The target was a putative 4-hydroxy-4-methyl-2-oxoglutarate aldolase from Chloroflexota.

Target sequence: MSMEIRCLFPDLGPMVGYAATATIRAKSPGHGDQTALYQHVRDVAGPRVVVVQDLDEPPGLGSLWGEVNATIFGALGCAGCVTNGCVRDLKEARAMGFHFFAAGPGVSHAYVRVESAGEPVTVGGLRVSPGDLIHADQHGVLLIPIEVAAELASAAERVVAAEQRLLRWVRSPEFDADELIERRRIKH

Starting nanobody, numbered sequentially along the chain: QVQLQESGGGTVQPGGSLKLSCSAAPEISRRIFYMGWFRQAPGQEREFVAGIWLSIGIAYYADSVKGRFTISRDNAMNAVYLQMNSVKAEDTAVYYCAAKVTAAGFTREEFYKYWGQGTQVTVSS

Modelled complex:
Amino acid sequence: MSMEIRCLFPDLGPMVGYAATATIRAKSPGHGDQTALYQHVRDVAGPRVVVVQDLDEPPGLGSLWGEVNATIFGALGCAGCVTNGCVRDLKEARAMGFHFFAAGPGVSHAYVRVESAGEPVTVGGLRVSPGDLIHADQHGVLLIPIEVAAELASAAERVVAAEQRLLRWVRSPEFDADELIERRRIKH
Amino acid sequence: QVQLQESGGGTVQPGGSLKLSCSAAPEISRRIFYMGWFRQAPGQEREFVAGIWLSIGIAYYADSVKGRFTISRDNAMNAVYLQMNSVKAEDTAVYYCAAKVTAAGFTREEFYKYWGQGTQVTVSS
Repeated sequence: MSMEIRCLFPDLGPMVGYAATATIRAKSPGHGDQTALYQHVRDVAGPRVVVVQDLDEPPGLGSLWGEVNATIFGALGCAGCVTNGCVRDLKEARAMGFHFFAAGPGVSHAYVRVESAGEPVTVGGLRVSPGDLIHADQHGVLLIPIEVAAELASAAERVVAAEQRLLRWVRSPEFDADELIERRRIKH
Repeated sequence: QVQLQESGGGTVQPGGSLKLSCSAAPEISRRIFYMGWFRQAPGQEREFVAGIWLSIGIAYYADSVKGRFTISRDNAMNAVYLQMNSVKAEDTAVYYCAAKVTAAGFTREEFYKYWGQGTQVTVSS
């Protein structure tokens, strides 16, 4: 994820959820379809993260995210948003525990509207498809393959536990160097 | 009635192990996204220990317990477990199970809707 997108509420801890995707524009008037976004969010398994590509150049002329949308999408089971654009009402969103990952604060809606929902987006150099598992914290935003995340966590826990058991034995009065050599030979 | 039920507390020697359990009542189990453990020593503020996203199994730990404690889930039983290994005197506290109906803010106790009554863990030399 690009350094342009920052965690605005690092004290909330990490954000994890399945991606719901949308694009917005705000530079000039036009027709949008926010109902399509609500429907798409409902169709993504919870917990959810809303990933919004701001299509303006430069991005951030208007913001989709403020207190009203943080409240609505929070009620829809969303943990927060990730956008290359701007956000508003930081104190209100933080108070409800809704994460903002964004380029920074903004002050205006401008002509903000949802151009599309449920299509792949690119935000901060990261291509995100609907249903991708998002992990985000103060150090960045990344995608986690669901099968790899569960397998990796389990394997890492087993290795740490085995190492801790070995260290406890080596540090104990029951430690025997001949036994250590025998254990290592069997393990290969 | 009781919506989260802890069990497994007790006395353990330094360096020992203990396993805590927490089950969620059926009426809340479909509304919760995240379950976790907080602890409170006498005269201290309650602090986050560990938590887990129920649907995806990803866990997070306070720095003070990383590498020693492991949280796990059993979604069929609507339960989470805290395996406490290599315990230290400073782990002595009342341990509270807690559950969230919102998806973010999981290290902050103010965002948890449901709380257990607590179970005492005492690490004695």

All structures, and all gains or losses in binding, were computed rather than measured.

Against the starting nanobody, the A103M variant lost on predicted affinity. Ala103, in the binder's CDR3, had rested against Ala79 in a target loop, and the methionine variant could not be placed reliably on the target. The longer side chain may have needed more room than this contact allowed.

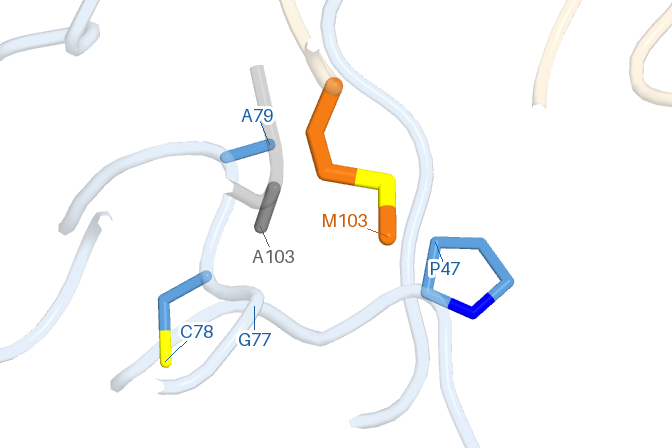
A103M near target Pro47, Gly77, Cys78 and Ala79, with the old side chain in gray, the new one in orange and target residues in blue. The close-ups each come from a single predicted structure, whose polar contacts are dashed; a bond that most other predictions lack is treated as absent in the text.

Introduced into the current lead, still the starting nanobody, A104I produced no net change in predicted binding. Isoleucine kept the alanine's contact with target Ala79 and also reached Gly97 and Phe98. The binder shifted, bringing its Ile56 against target Pro47 and Leu133 and its Arg73 into a salt bridge with target Glu157, while its Tyr60 lost a hydrogen bond to target His135. These changes may have offset one another, and the mutation was not kept.

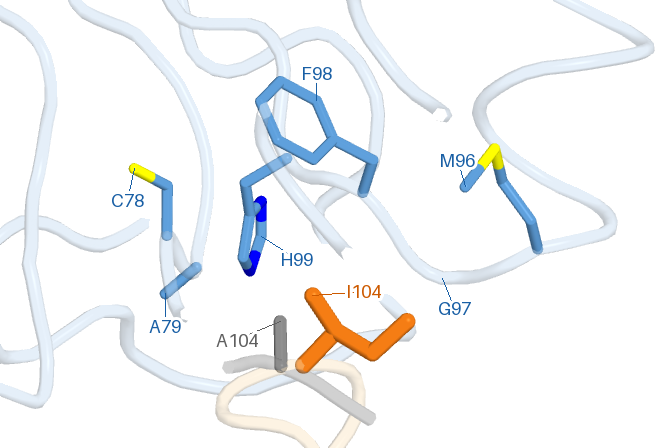
A104I beside target Ala79, Gly97 and Phe98.

The binder bearing A104V was predicted to bind less well than the current lead. Whereas Ala104 had touched target Ala79, the valine design gave no dependable model of the complex. Simple crowding was an unconvincing cause, since the larger isoleucine had been tolerated, and the contacts left the difference unexplained.

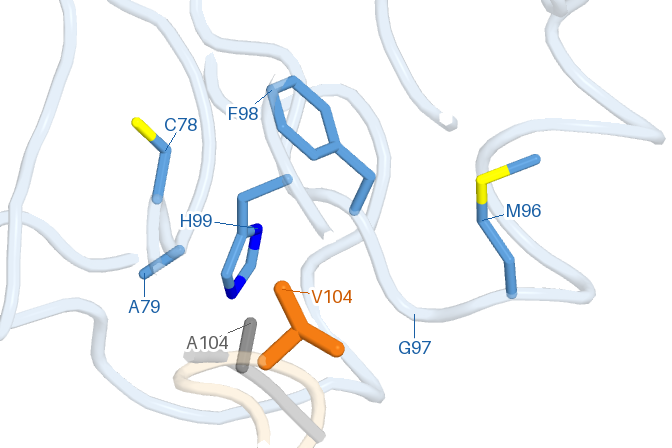
A104V beside target Ala79, Gly97 and Phe98.

Introducing F106E brought a decline in predicted binding. The CDR3 residue Phe106 had covered the target loop at Gly13 and Pro14, and with glutamate the binding mode became uncertain. Glycine and proline offer no positive charge to compensate a carboxylate drawn out of water, which probably made this patch a poor fit.

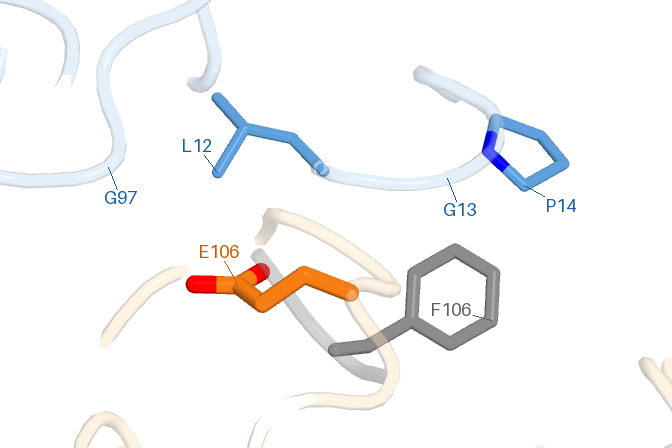
F106E, overlaid on the earlier design's pose, near target Gly13 and Pro14.

Under Y60R, predicted affinity fell sharply. Tyr60, in the binder's CDR2, had lain against target Pro14 and Val16 and hydrogen-bonded to His135. No reliable complex emerged with arginine, whose flexible, charged side chain was presumably a poor substitute for a ring on this largely nonpolar surface.

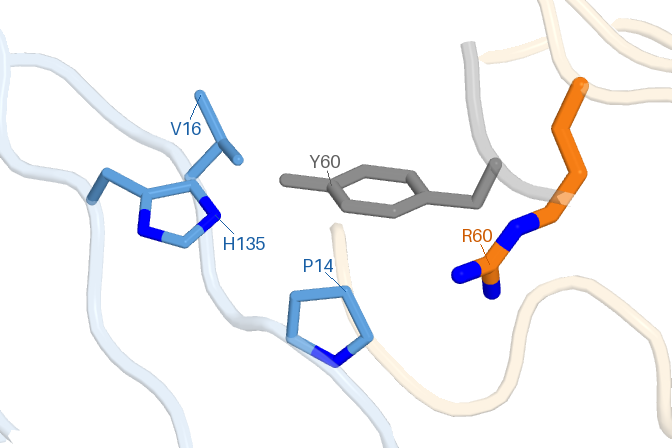
Y60R near target Pro14, Val16 and His135.

Against the current lead, the T107L variant won on predicted affinity. In CDR3, Thr107 had only grazed target Asp11, Leu12 and Gly13, whereas leucine settled against Leu12 and Gly13. The larger, nonpolar side chain probably buried more of this surface, where a target helix gives way to a loop. This design became the current lead.

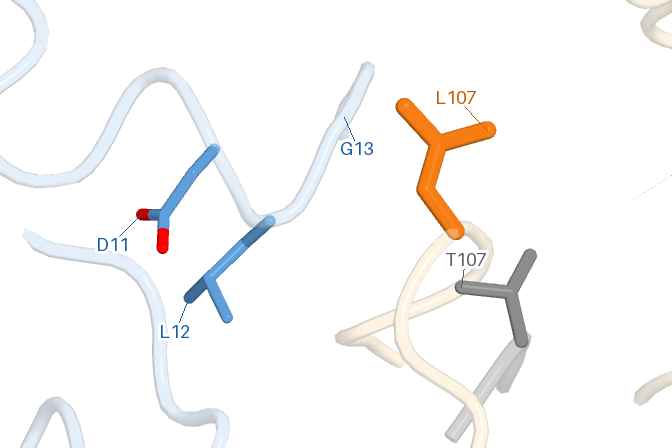
T107L beside target Asp11, Leu12 and Gly13.

Introduced together, G105Y+R108E+F111Y produced a large loss in predicted binding, and the model no longer settled on a credible complex. All three positions lay in CDR3. Gly105 had been in marginal contact with target Leu12 and Gly97, and Phe111 had rested on target Leu12, Ala95, Met96 and Gly97. Arg108 had touched target Asp11 and Leu12 and formed a salt bridge with Asp11, although it also sat near the positive Arg94. Repulsion between glutamate and Asp11, or crowding by either tyrosine, could have contributed, but this design did not separate them.

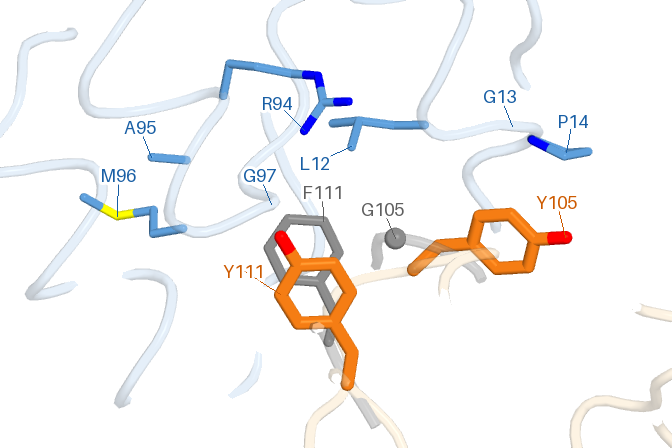
F111Y and G105Y near target Leu12, Ala95, Met96 and Gly97.

The binder bearing S55D+L107M+R108K was expected to hold the target less tightly than the current lead. In CDR2, Asp55 remained as peripheral as serine had been, skimming target Gly46, Pro47 and now Tyr18. Met107 only brushed the Leu12 and Gly13 surface that leucine had covered. Lys108 still touched target Asp11 but lost the salt bridge and the Leu12 contact, while staying near Arg94. The looser CDR3 contacts offered a plausible cause, though no single mutation could be blamed.

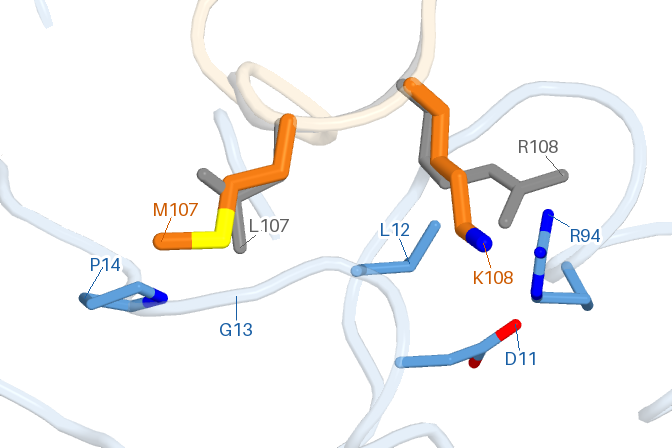
R108K and L107M near target Asp11, Leu12, Gly13 and Arg94.

Introducing Y60F+G105L+E110G brought a steep decline in predicted binding and left the binder's placement unresolved. In the lead, Tyr60 had contacted target Pro14, Gly105 had lightly touched Leu12 and Gly97, and Glu110 had lain at the margin of target Arg94. The mutations removed a hydroxyl, added bulk where there had been no side chain, and deleted a negative charge near an arginine. Their separate effects were unknown, although both designs that replaced Gly105 had fared poorly.

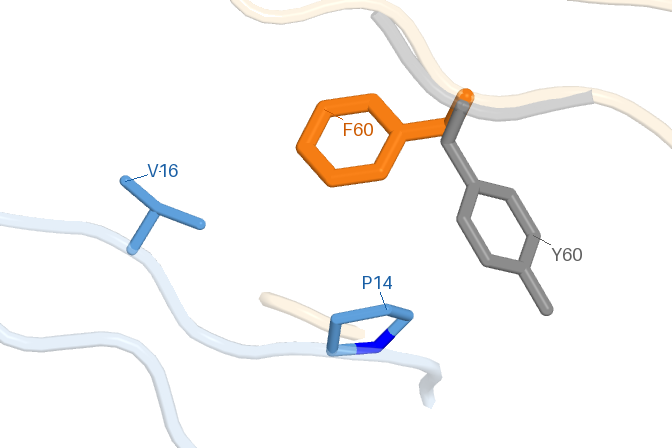
Y60F, overlaid on the earlier design's pose, near target Pro14 and Val16.

Under R30K+F106P+R108L, predicted affinity rose substantially. Position 30, in CDR1, made no consistent target contact with either side chain. Phe106 had only skimmed target Leu12 in the lead, whereas Pro106 sat against Gly13 and Pro14. Leu108 gave up the salt bridge to target Asp11 and made only light contact, but it also removed a positive charge from beside Arg94.

Elsewhere, binder Leu107 gained a backbone-to-backbone hydrogen bond with target Leu12, and binder Trp53 reached target Pro14. Binder Ala104 moved from target Ala79 to Gly97, and Phe111 lost its contact with Leu12. A stiffer CDR3 and less charge repulsion may both have helped, but neither effect was isolated. All three mutations were carried forward in the new lead.

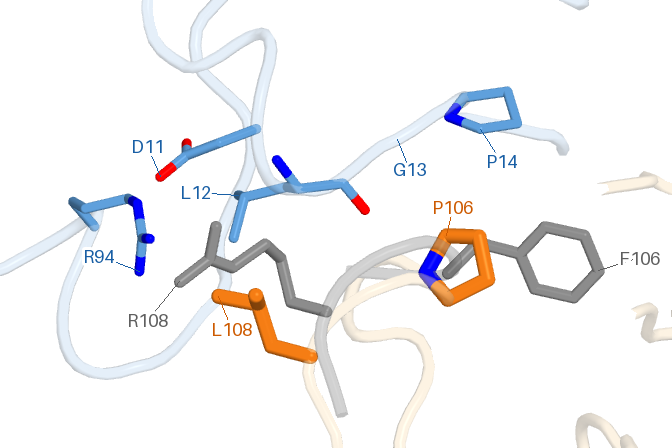
F106P and R108L near target Asp11, Leu12, Gly13, Pro14 and Arg94.

Against the current lead, the F33D variant lost heavily on predicted affinity. Phe33, in CDR1, had lain against Pro47 in a target loop, and aspartate yielded no trustworthy complex. Exchanging an aromatic ring for a short, charged side chain probably removed a useful hydrophobic contact.

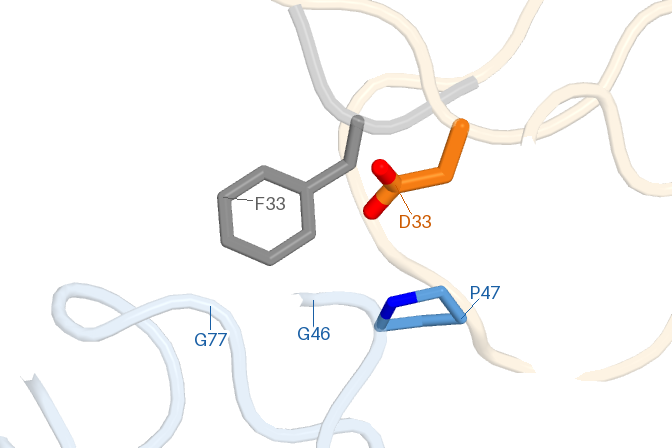
F33D near target Gly46, Pro47 and Gly77.

Introduced into the current lead, P106I left predicted binding essentially unchanged. Ile106 kept the contact with target Pro14 but not Gly13, and its backbone hydrogen-bonded to that of target Leu12, while binder Leu107 lost its corresponding bond. Binder Ala104 returned from target Gly97 to Ala79, and Phe33 and Phe111 regained target Gly77 and Leu12, respectively. Proline's rigidity therefore seemed dispensable, with another nonpolar residue serving about as well. The lead retained Pro106.

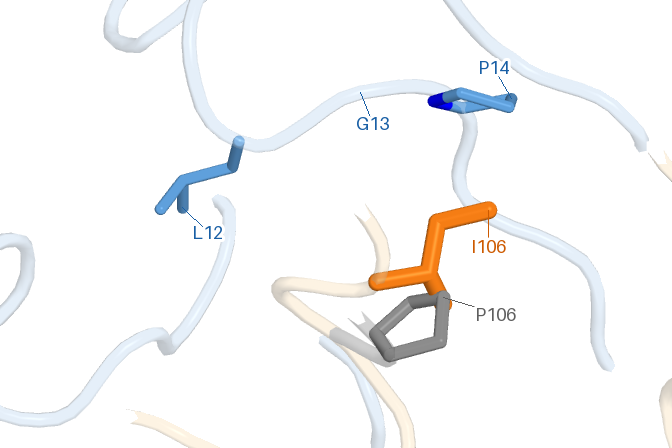
P106I beside target Leu12, Gly13 and Pro14.

The binder bearing L107K was predicted to bind far more weakly than the current lead. Lysine made only glancing contact with target Asp11 and Leu12, losing both the leucine's fit against Leu12 and Gly13 and the backbone hydrogen bond. Binder Phe111 regained target Leu12, but this did not compensate. Despite the nearby aspartate, the site appeared to favor hydrophobic contact over a positive charge.

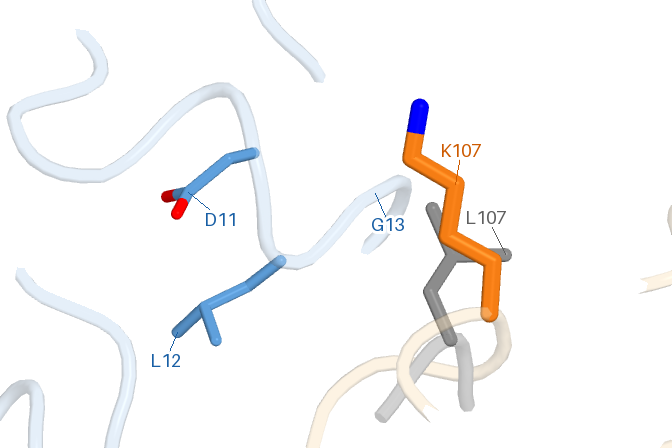
L107K beside target Asp11, Leu12 and Gly13.

Introducing F111Y alone brought a marked decline in predicted binding, with no well-defined complex. Binder Phe111 had rested against target Ala95 and Met96, at the end of a helix, and the adjoining Gly97. Tyrosine adds only a hydroxyl, which suggested that the site had no space or no hydrogen-bonding partner for it at the ring's tip. This mutation may also have contributed to the earlier loss with G105Y+R108E+F111Y.

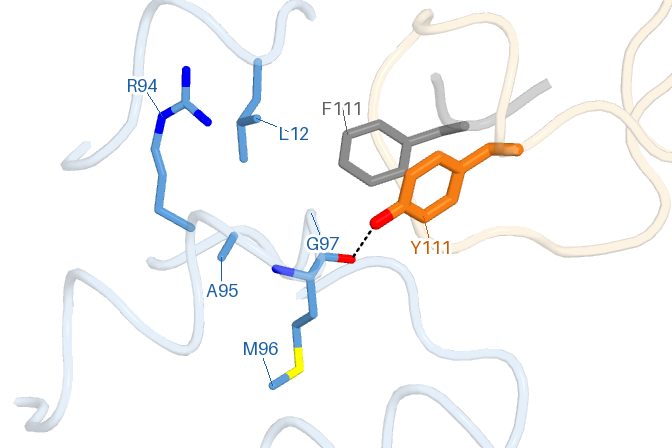
F111Y near target Ala95, Met96 and Gly97.

Under F111T, predicted affinity went up. Threonine gave up the ring's close contacts with target Ala95, Met96 and Gly97, barely reaching Met96. However, binder Leu107 gained contact with target Asp11, Leu108 with Leu12, and Phe33 with Gly77. Taken with the tyrosine result, this suggested that bulk at position 111 hindered the seating of other binder residues. The design became the current lead.

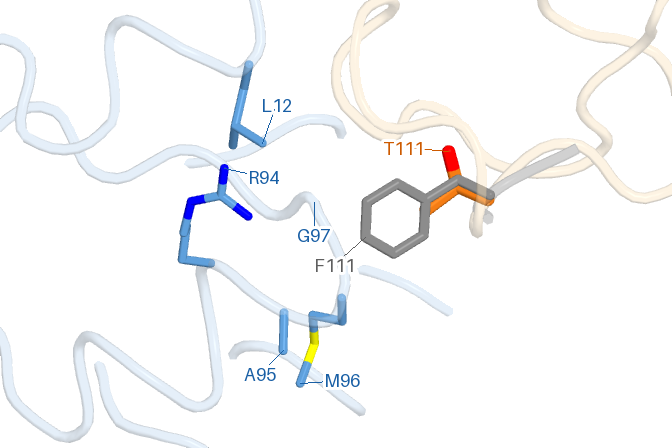
F111T near target Ala95, Met96 and Gly97.

Against the current lead, the S55K+Y60V+L107D variant lost badly on predicted affinity and could not be positioned with confidence. Binder Ser55 had hydrogen-bonded to the backbone of target Gly46, and Tyr60 had contacted Pro14. Leu107 had covered target Asp11, Leu12 and Gly13 while hydrogen-bonding to the Leu12 backbone. Aspartate there would put a negative charge beside Asp11, but the loss of the serine hydroxyl or the tyrosine ring could also have mattered.

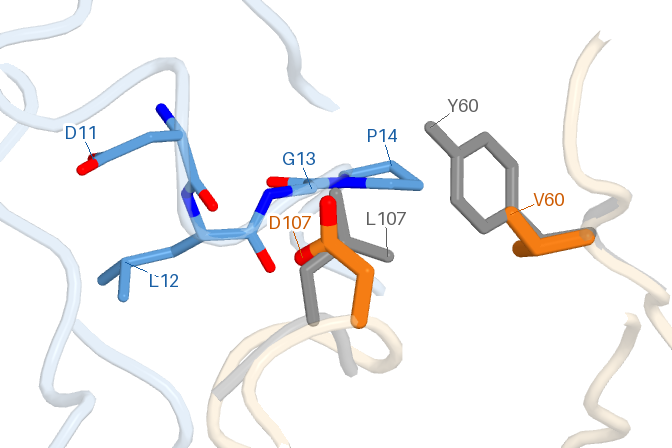
L107D and Y60V, overlaid on the earlier design's pose, near target Asp11, Leu12, Gly13 and Pro14.

The best design overall carried R30K+F106P+T107L+R108L+F111T. It was predicted to bind far better than the starting nanobody, and its interface was modelled with confidence.

Final sequence: QVQLQESGGGTVQPGGSLKLSCSAAPEISKRIFYMGWFRQAPGQEREFVAGIWLSIGIAYYADSVKGRFTISRDNAMNAVYLQMNSVKAEDTAVYYCAAKVTAAGPLLEETYKYWGQGTQVTVSS

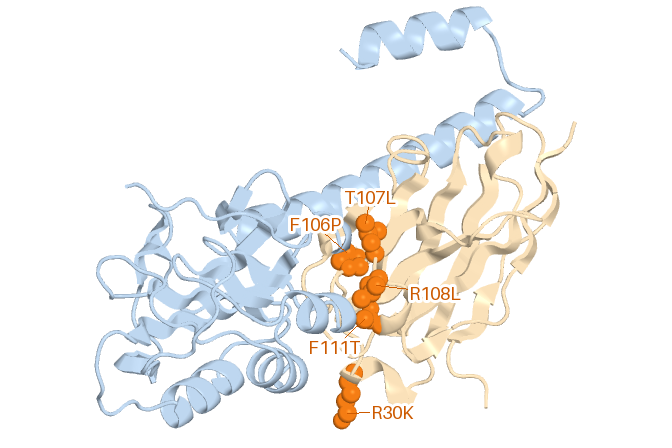
The final complex, with the target in pale blue, the binder in pale orange and side chains that differ from the start as orange spheres.

Overall, the predictions favored a nonpolar stretch of CDR3 laid along the target from Asp11 to Pro14. Leucine at binder position 107 had the clearest support, combining side-chain contact with a backbone hydrogen bond to target Leu12. Proline or isoleucine suited position 106, and leucine at 108 was part of the largest gain, though never tested alone. Position 111 did better with the small threonine than with an aromatic ring. Nearby, binder Ala103 met target Ala79, while Ala104 and the backbone of Gly105 met target Gly97, and enlarging these residues never helped.

Outside CDR3, the predictions favored keeping the rings of binder Phe33, against target Gly46, Pro47 and Gly77, and Tyr60, against target Pro14. In the final model, binder Trp53 covered target Pro14 and Val16, Ile56 met Tyr18, Pro47 and Leu133, Ile58 met Ala149, and Ser55 hydrogen-bonded to the Gly46 backbone, although none of these was mutated on its own. The predictions argued against charged side chains at binder positions 33, 60, 106 and 107, and against methionine at 103, valine at 104 and tyrosine at 111.